The target is a helix-turn-helix transcriptional regulator from Acinetobacter, or possibly one domain of it: MTYKDEFFPLEGTLFLEKCAALIKEERLSRKLRQQDICEMVNISLSTFKRLEQASPKVELGSFIKVLWYLNILDDISKVLPTPNKDIDSQRVRLKKISWEDF

The starting design is a three-helix minibinder of 72 residues: HSEEEEEERRRRLQRQMRSFLRRYRRRLRRSRPSEEEREFMERRIRRYEAAIDNLSLEELAAFRRHFADIMQ

Modelled complex:
Amino acid sequence: MTYKDEFFPLEGTLFLEKCAALIKEERLSRKLRQQDICEMVNISLSTFKRLEQASPKVELGSFIKVLWYLNILDDISKVLPTPNKDIDSQRVRLKKISWEDF
Amino acid sequence: HSEEEEEERRRRLQRQMRSFLRRYRRRLRRSRPSEEEREFMERRIRRYEAAIDNLSLEELAAFRRHFADIMQ
């Protein structure tokens, strides 16, 4: 059924479906149960199940933690451009930091 | 603020990071991972450990926030 008058962009839906597929694929390739990941990143099983169903209503922090655990987050971060703004800490923030480079 | 105060804060954050990484490694071992999963996650943890001495104060603070959230 529809959520009354709510807008969610089609590209967002397709993105979340791709992420959900990658999450499930990587989890199964590492032979992990959903609850194994939930324990390691401290989220509920119901939240994880929503992630694998591409729900747009999962809390952002939970989504990021699962992407991080499955090593998907770094791949996404690598394609983002380095911010080019005149905000404080310019010299620190102009350098792109990859989690894999730690 | 002085460079000495920043260096002391930096060292404190480094100690906190190492402590978080040790606890996370213990959590991994208690989960009884497959050999492949253990090697995979141990490599990730070692990368974080190796990076600690070279991180800026801001990067250390960001790292600490990230791991503290996971360990809740």
């Amino acid at each position: 059924m529809t959520y009354k008058d709510e807008f969610f962009p089609l590209e967002g839906t397709l993105f979340l479906e791709k992420c959900a597929a990658l999450i499930k694929e990587e989890r199964l390739s590492r032979k992990l149960r959903q609850q194994d990941i939930c324990e390691m990143v401290n989220i509920s099983l119901s939240t994880f199940k929503r992630l694998e169903q591409a729900s747009p209503k999962v809390e952002l922090g939970s989504f990021i933690k699962v992407l991080w655990y499955l090593n998907i987050l770094d791949d996404i971060s690598k394609v983002l451009p380095t911010p080019n703004k005149d905000i404080d800490s310019q010299r620190v923030r102009l350098k792109k930091i990859s989690w894999e480079d730690f | 603020h002085s460079e000495e105060e920043e260096e002391e804060r930096r060292r404190r954050l480094q100690r906190q990071m190492r402590s978080f990484l040790r606890r996370y490694r213990r959590r991994l071992r208690r989960s009884r991972p497959s050999e492949e999963e253990r090697e995979f996650m141990e490599r990730r943890i070692r990368r974080y450990e190796a990076a600690i001495d070279n991180l800026s104060l801001e990067e250390l603070a960001a790292f600490r926030r990230h791991f503290a959230d996971i360990m809740q």

The site on the target combines helix residues, including Arg30, Glu39, Met40, Trp68, Tyr69 and Trp99, with loop residues such as Leu32, Asn71 and Phe102. It offers aromatic and aliphatic surfaces for packing, alongside charged groups and accessible backbone. All structures and binding effects described here are computed; none is measured.

Each trial alters the working design, the best found up to that point. Mutated residues always belong to the binder.

## Trial 1: Arg27, Phe40, Met41

Tyrosine goes in place of Arg27, glutamate in place of Phe40 and phenylalanine in place of Met41. Arg27, in helix 1, lies against target Met40 and hydrogen-bonds to the backbone there and at Glu39. In helix 2, Phe40 touches target Arg30 and Asn71, and Met41 touches target Tyr69.

Given these mutations, the model expects diminished binding. It cannot place the variant reliably, so the cause is unresolved, and the starting design stays.

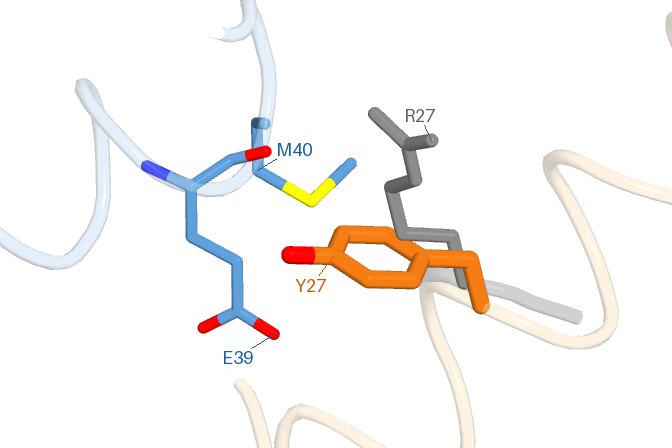
Tyrosine in place of Arg27, overlaid on the earlier pose near target Glu39 and Met40, with the old side chain gray, the new one orange and target residues blue. These views use one predicted model apiece and draw its polar contacts as dashes; only those that persist from model to model count as bonds in the text.

## Trial 2: Arg27, Ala51

Methionine goes in place of Arg27, and glutamate in place of Ala51, a helix 2 residue without a steady target contact.

The variant is predicted to be a poorer binder and is set aside. Its pose is uncertain. Methionine cannot donate arginine's hydrogen bonds, which may matter, but the glutamate could also be responsible.

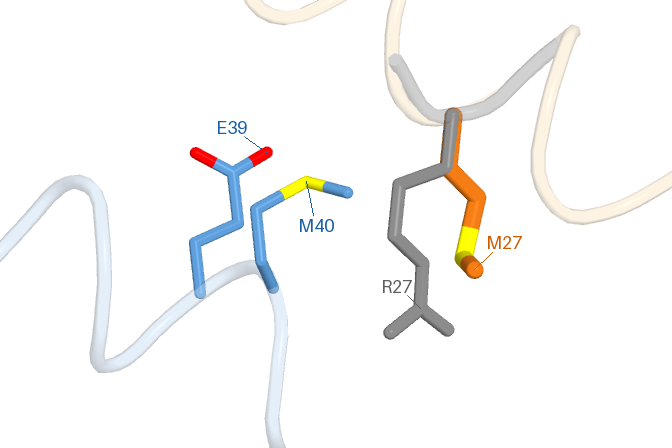
Methionine in place of Arg27, overlaid on the earlier pose near target Glu39 and Met40.

## Trial 3: Ala50, His66, Asp69

Arginine goes in place of Ala50 in helix 2, with leucine in place of His66 and serine in place of Asp69 in helix 3. Only Asp69 reaches the target, grazing Lys65.

The variant is expected to bind better and becomes the working design. Ser69 brushes target Asn42 and Lys65, while Arg50 and Leu66 make no steady contact. The interface does not explain the gain.

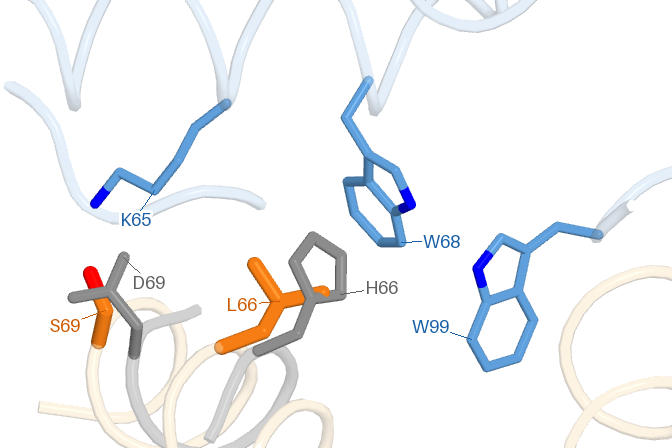
Serine in place of Asp69 and leucine in place of His66, near target Lys65, Trp68 and Trp99.

## Trial 4: Leu55, Ile70

Isoleucine goes in place of Leu55, a loop residue with no steady contact, and glutamine in place of Ile70, which rests on target Trp68 from helix 3.

Modeling suggests a large loss of affinity, and both mutations are dropped. No dependable pose emerges. A polar amide may cover the tryptophan ring poorly, though the loop mutation could contribute.

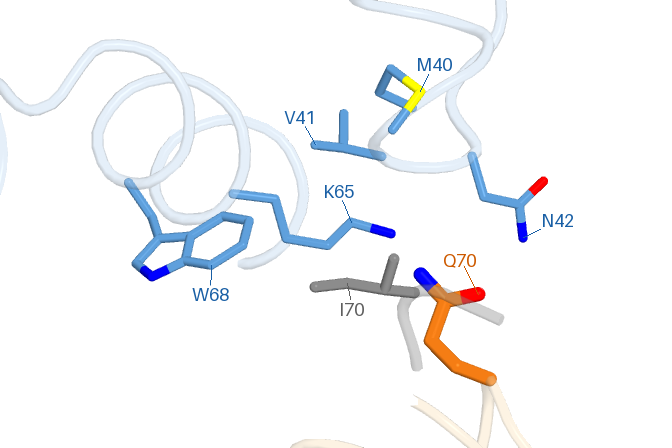
Glutamine in place of Ile70, overlaid on the earlier pose near target Lys65 and Trp68.

## Trial 5: Arg44

Asparagine goes in place of Arg44 in helix 2. The arginine lies on target Trp68 and hydrogen-bonds to target Asn71 and the backbone of Trp68 and Tyr69.

The variant performs worse in the prediction, so arginine stays. The pose is uncertain, but this mutation stands alone: asparagine is probably too short to cover the ring and reach the backbone.

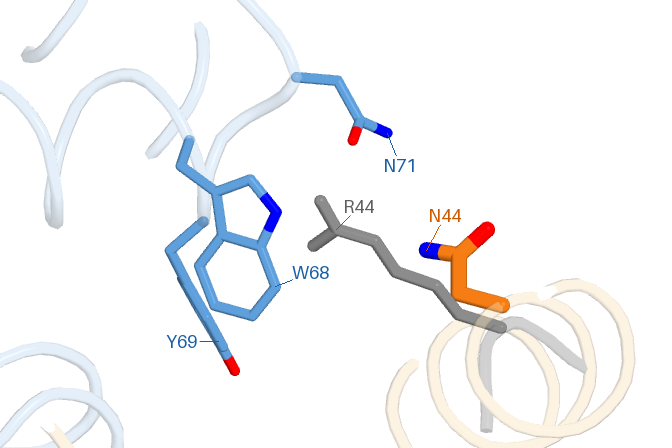
Asparagine in place of Arg44, near target Trp68, Tyr69 and Asn71.

## Trial 6: Arg27, Glu59

Lysine goes in place of Arg27, which now touches target Met40 and bonds to the Glu39 backbone. Glutamine goes in place of Glu59, which makes no steady contact from helix 3.

The model expects essentially unaltered binding, and the working design stands. Lys27 reproduces arginine's contacts, while Gln59 adds none. Another long, positively charged hydrogen-bond donor apparently serves at position 27.

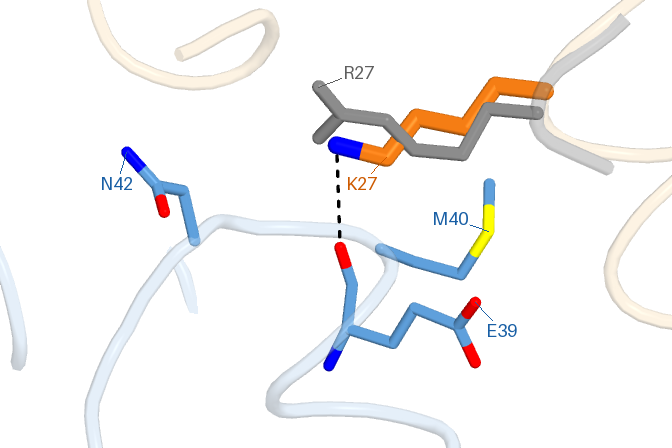
Lysine in place of Arg27, near target Glu39, Met40 and Asn42.

## Trial 7: Tyr48, Phe67

Leucine goes in place of Tyr48 in helix 2, and tyrosine in place of Phe67 in helix 3. Both original rings lean on target Trp68, and Tyr48 also hydrogen-bonds to it.

The pair makes a poorer predicted binder and is discarded. Tyr67 keeps its contact, but Leu48 only skims Trp68. Losing the ring and hydroxyl at position 48 is the likelier cause, though it is not isolated.

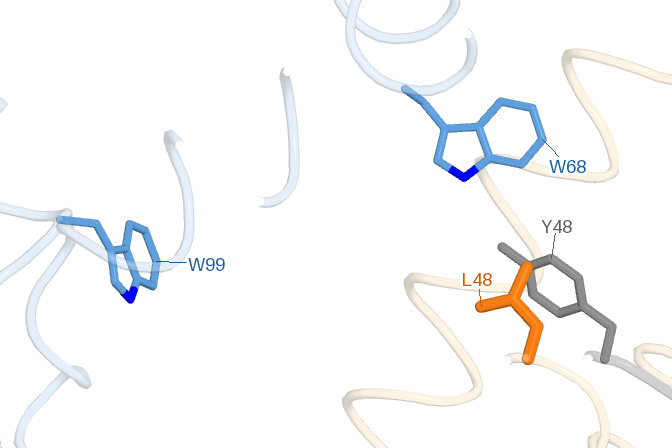
Leucine in place of Tyr48, near target Trp68 and Trp99.

## Trial 8: Arg44, Leu57

Asparagine again goes in place of Arg44, the partner of target Trp68, Tyr69 and Asn71. Isoleucine goes in place of Leu57, a helix 3 residue without steady contact.

The variant is expected to bind worse and is not kept. It has no reliable pose, and trial 5 suggests that asparagine alone could account for the decline.

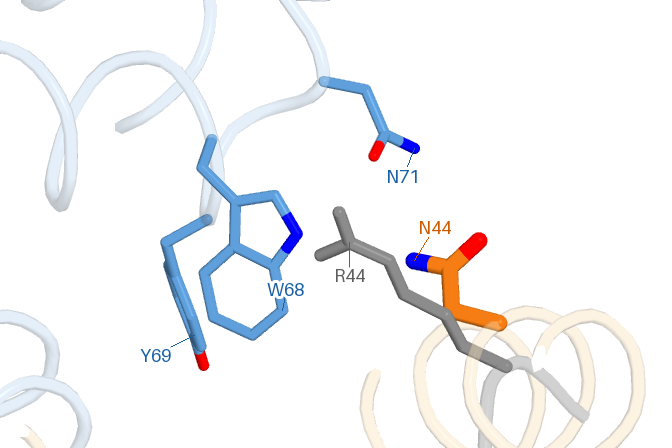
Asparagine in place of Arg44, beside target Trp68, Tyr69 and Asn71.

## Trial 9: Pro33

Leucine goes in place of Pro33, which sits in the loop between helices 1 and 2 and has no steady target contact.

Modeling suggests a gain in affinity, and the mutation joins the working design. Leu33 settles against target Asp36 and Met40, and binder Arg27 regains its bond to the Met40 backbone. Leucine probably helps by extending nonpolar cover to a surface that proline does not reach.

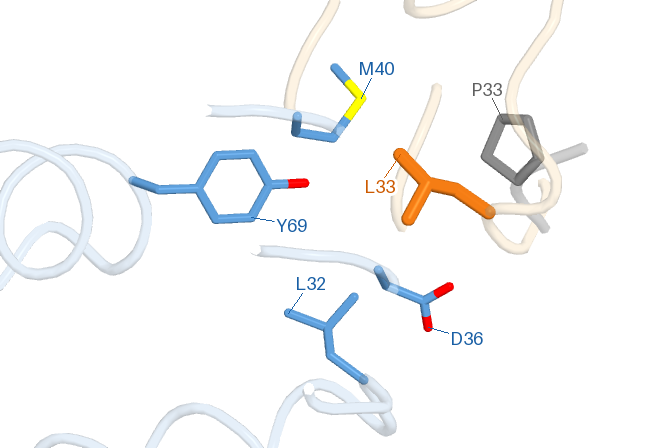
Leucine in place of Pro33, near target Leu32, Asp36, Met40 and Tyr69.

## Trial 10: Arg44, Glu58

Methionine goes in place of Arg44, which bonds to the backbone of target Trp68 and Tyr69. Aspartate goes in place of Glu58, which grazes target Val92 from helix 3.

The variant performs far worse in the prediction and is set aside. Met44 still touches Trp68 but forms no hydrogen bonds. Asp58 makes no steady contact, and binder Ser69 loses a backbone bond to target Lys65. Packing alone seems insufficient at position 44, although Asp58 may share the cost.

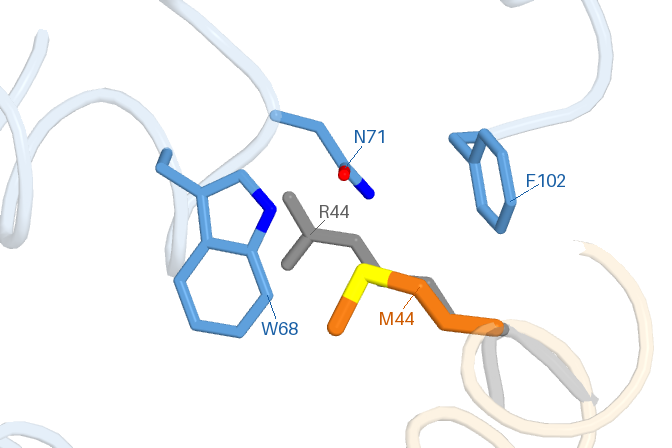
Methionine in place of Arg44, with the old binder overlaid on the new pose, near target Trp68, Asn71 and Phe102.

## Trial 11: Asn54, Arg65

Histidine goes in place of Asn54 in helix 2, and alanine in place of Arg65 in helix 3. Neither original residue steadily touches the target.

The model expects improved binding, and both mutations are carried forward. Ala65 makes no steady contact, but His54 meets target Phe102. Binder Arg47 and Arg50 also close on that residue, with Arg50 bonding to its backbone. Enclosing this terminal phenylalanine plausibly explains the gain, though neither mutation is tested alone.

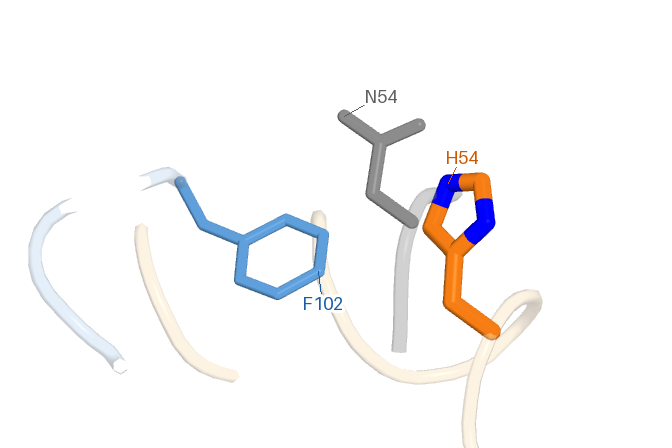
Histidine in place of Asn54, near target Phe102.

## Trial 12: Arg47, Arg50

Valine goes in place of Arg47 and tryptophan in place of Arg50. Both helix 2 arginines flank target Phe102, and Arg50 bonds to its backbone.

The result is a much poorer predicted binder, so the arginines stay. The pose is unresolved. Short valine and rigid tryptophan may be unable to wrap around Phe102 as the flexible arginines do.

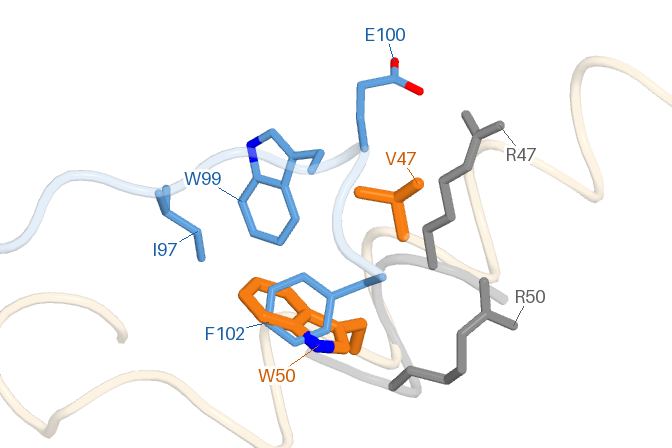
Valine in place of Arg47 and tryptophan in place of Arg50, overlaid on the earlier pose near target Trp99 and Phe102.

## Trial 13: Glu37, Phe63, Phe67

Tyrosine goes in place of both Glu37 and Phe63, and leucine in place of Phe67. From helix 2, Glu37 forms a salt bridge with target Arg30, touches Leu32 and hydrogen-bonds to Tyr69. From helix 3, Phe63 meets target Trp99 and Phe67 meets Trp68.

The variant is expected to bind far worse and is dropped. No trustworthy pose results. Neutral tyrosine cannot keep the salt bridge, but that cost cannot be separated from the changes in aromatic packing.

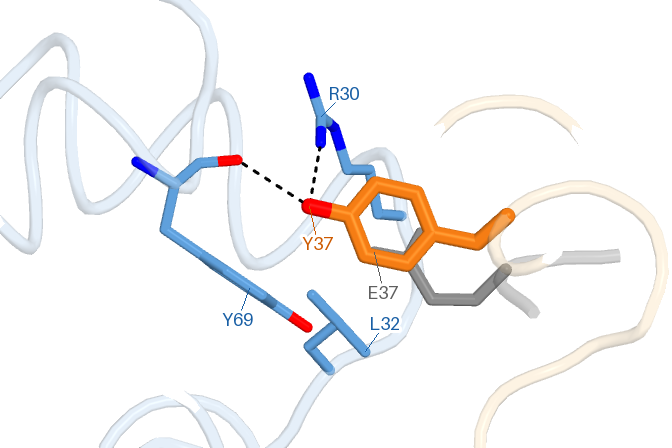
Tyrosine in place of Glu37, near target Arg30, Leu32 and Tyr69.

## Trial 14: Arg27, His54

Tryptophan goes in place of both Arg27, which bonds to the backbone of target Glu39 and Met40, and His54, which touches target Phe102.

Modeling suggests a large loss of affinity, and neither mutation is kept. Trp27 rests on Met40 without the hydrogen bonds, and Trp54 has no steady contact. Binder Arg47 loses its packing on target Phe102, Arg50 its bond there, and Tyr48 its contact with target Trp99. The bulky rings may unsettle both ends of the interface.

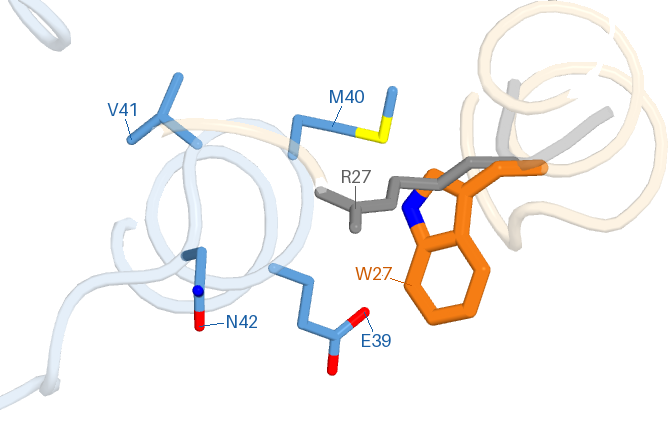
Tryptophan in place of Arg27, near target Glu39, Met40, Val41 and Asn42.

## Trial 15: Tyr24, Asp53

Phenylalanine goes in place of Tyr24, which lies against target Met40 and Trp68 from helix 1 and bonds to the Met40 backbone. Proline goes in place of Asp53, a helix 2 residue without steady contact.

The variant performs better in the prediction and becomes the working design. Phe24 keeps the packing without the hydrogen bond, and Pro53 adds no contact. The hydroxyl appears dispensable, but the contacts leave the gain unexplained.

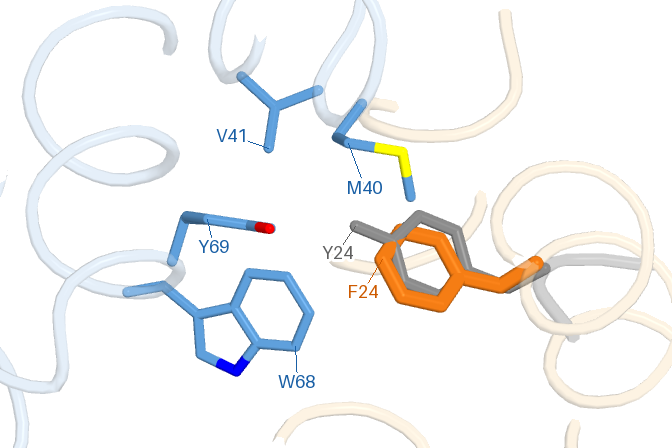
Phenylalanine in place of Tyr24, near target Met40, Val41, Trp68 and Tyr69.

## Trial 16: Met41, Arg44

Glutamine goes in place of Met41, which touches target Tyr69. Asparagine goes in place of Arg44, which bonds to the target backbone and lies on Trp68 and Asn71, close to the like charge of target Arg30.

The model expects greatly diminished binding, so the working design stands. Gln41 still meets Tyr69, but Asn44 only brushes Asn71. Any relief from charge repulsion seems outweighed by the lost bonds and packing, and glutamine's polarity may add to the cost.

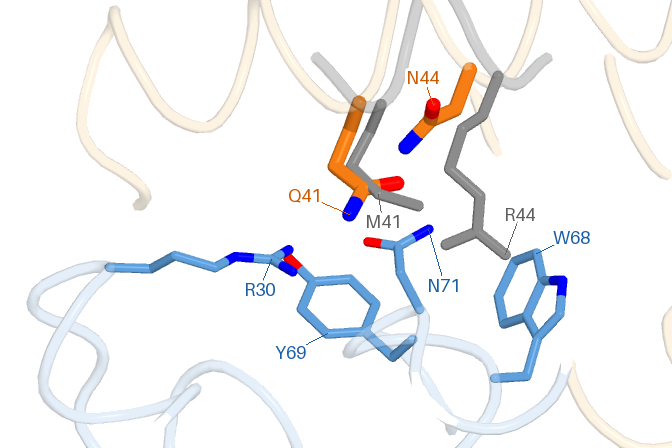
Asparagine in place of Arg44 and glutamine in place of Met41, near target Arg30, Trp68, Tyr69 and Asn71.

## Trial 17: Phe40, Phe63

Arginine goes in place of Phe40, which touches target Arg30 and Asn71, and methionine in place of Phe63, which touches target Trp99.

The variant is predicted to be a roughly equivalent binder and is not adopted. Arg40 lies against target Arg30 despite their like charges, Met63 only skims Trp99, and binder Glu37 gains packing on target Tyr69. Both positions seem fairly tolerant, unless opposing effects cancel.

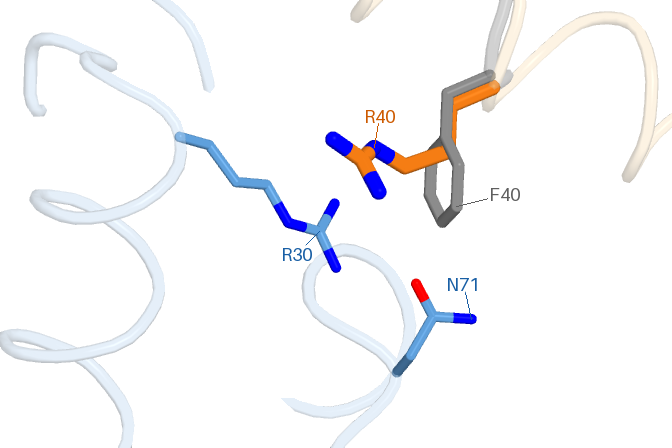
Arginine in place of Phe40, near target Arg30 and Asn71.

## Trial 18: Leu33, Arg44

Phenylalanine goes in place of Leu33, which covers target Asp36 and Met40. Leucine goes in place of Arg44, the donor to the backbone of target Trp68 and Tyr69.

The variant is expected to bind far worse and is discarded. It cannot be placed with confidence. Leucine, like methionine, offers no side-chain hydrogen bonds, and phenylalanine may also crowd the loop contact.

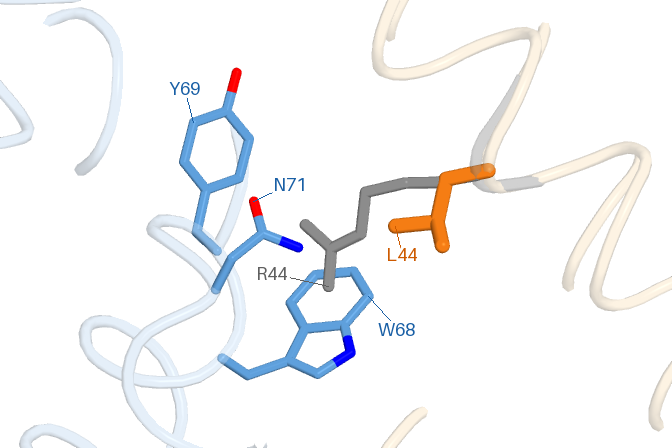
Leucine in place of Arg44, overlaid on the earlier pose near target Trp68, Tyr69 and Asn71.

## Trial 19: Arg27, Leu55

Threonine goes in place of Arg27, which touches target Met40 and bonds to its backbone. Histidine goes in place of Leu55, which now grazes target Trp99 from its loop.

Modeling suggests a loss of affinity, and the working design stands. Thr27 touches Met40 but is probably too short to make the bond. His55 has no steady contact, and binder Phe40 parts from target Asn71, so the cause may be shared.

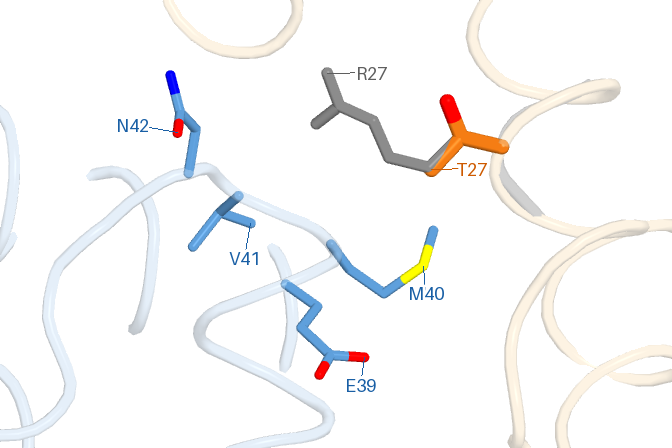
Threonine in place of Arg27, near target Glu39, Met40, Val41 and Asn42.

## The resulting design

The best design overall comes from trial 15: HSEEEEEERRRRLQRQMRSFLRRFRRRLRRSRLSEEEREFMERRIRRYERAIPHLSLEELAAFRALFASIMQ

It carries Phe24, Leu33, Arg50, Pro53, His54, Ala65, Leu66 and Ser69. It is predicted to bind far better than the starting design, with a confidently modelled interface.

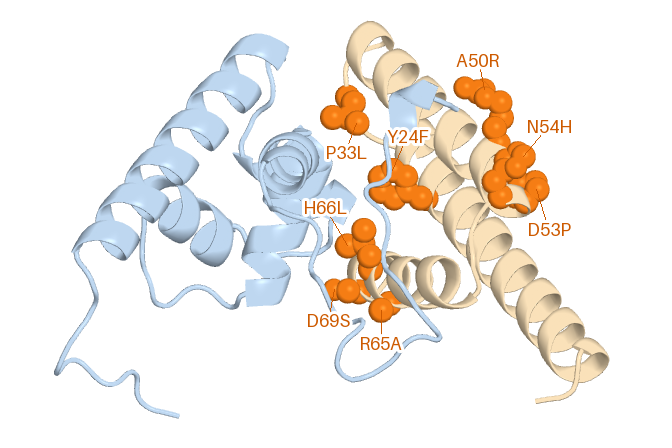
The whole final complex, with the target pale blue, the binder pale orange and side chains that differ from the start as orange spheres.

## What the target asks of a binder

The predictions favor aromatic and nonpolar cover for target Trp68, supplied by binder Phe24, Tyr48, Leu66, Phe67 and Ile70, with Tyr48 also hydrogen-bonding. They favor leucine at binder position 33, over target Asp36 and Met40. Around target Phe102 they favor Arg50 and His54, with a small Ala51 between that ring and target Trp99.

They also favor long, positively charged donors that reach the target backbone: arginine at position 44, and arginine or lysine at 27. Every variant lacking these is predicted to bind worse. Binder Glu37 supplies a complementary charge for target Arg30, while positions 40 and 63 appear more forgiving.

The predictions argue most directly against shortening Arg44. Evidence from combined mutations also cautions against nonpolar residues at 27 or 44, removing the ring at 48 or the charge at 37, a polar residue at 70, and tryptophan at 50 or 54.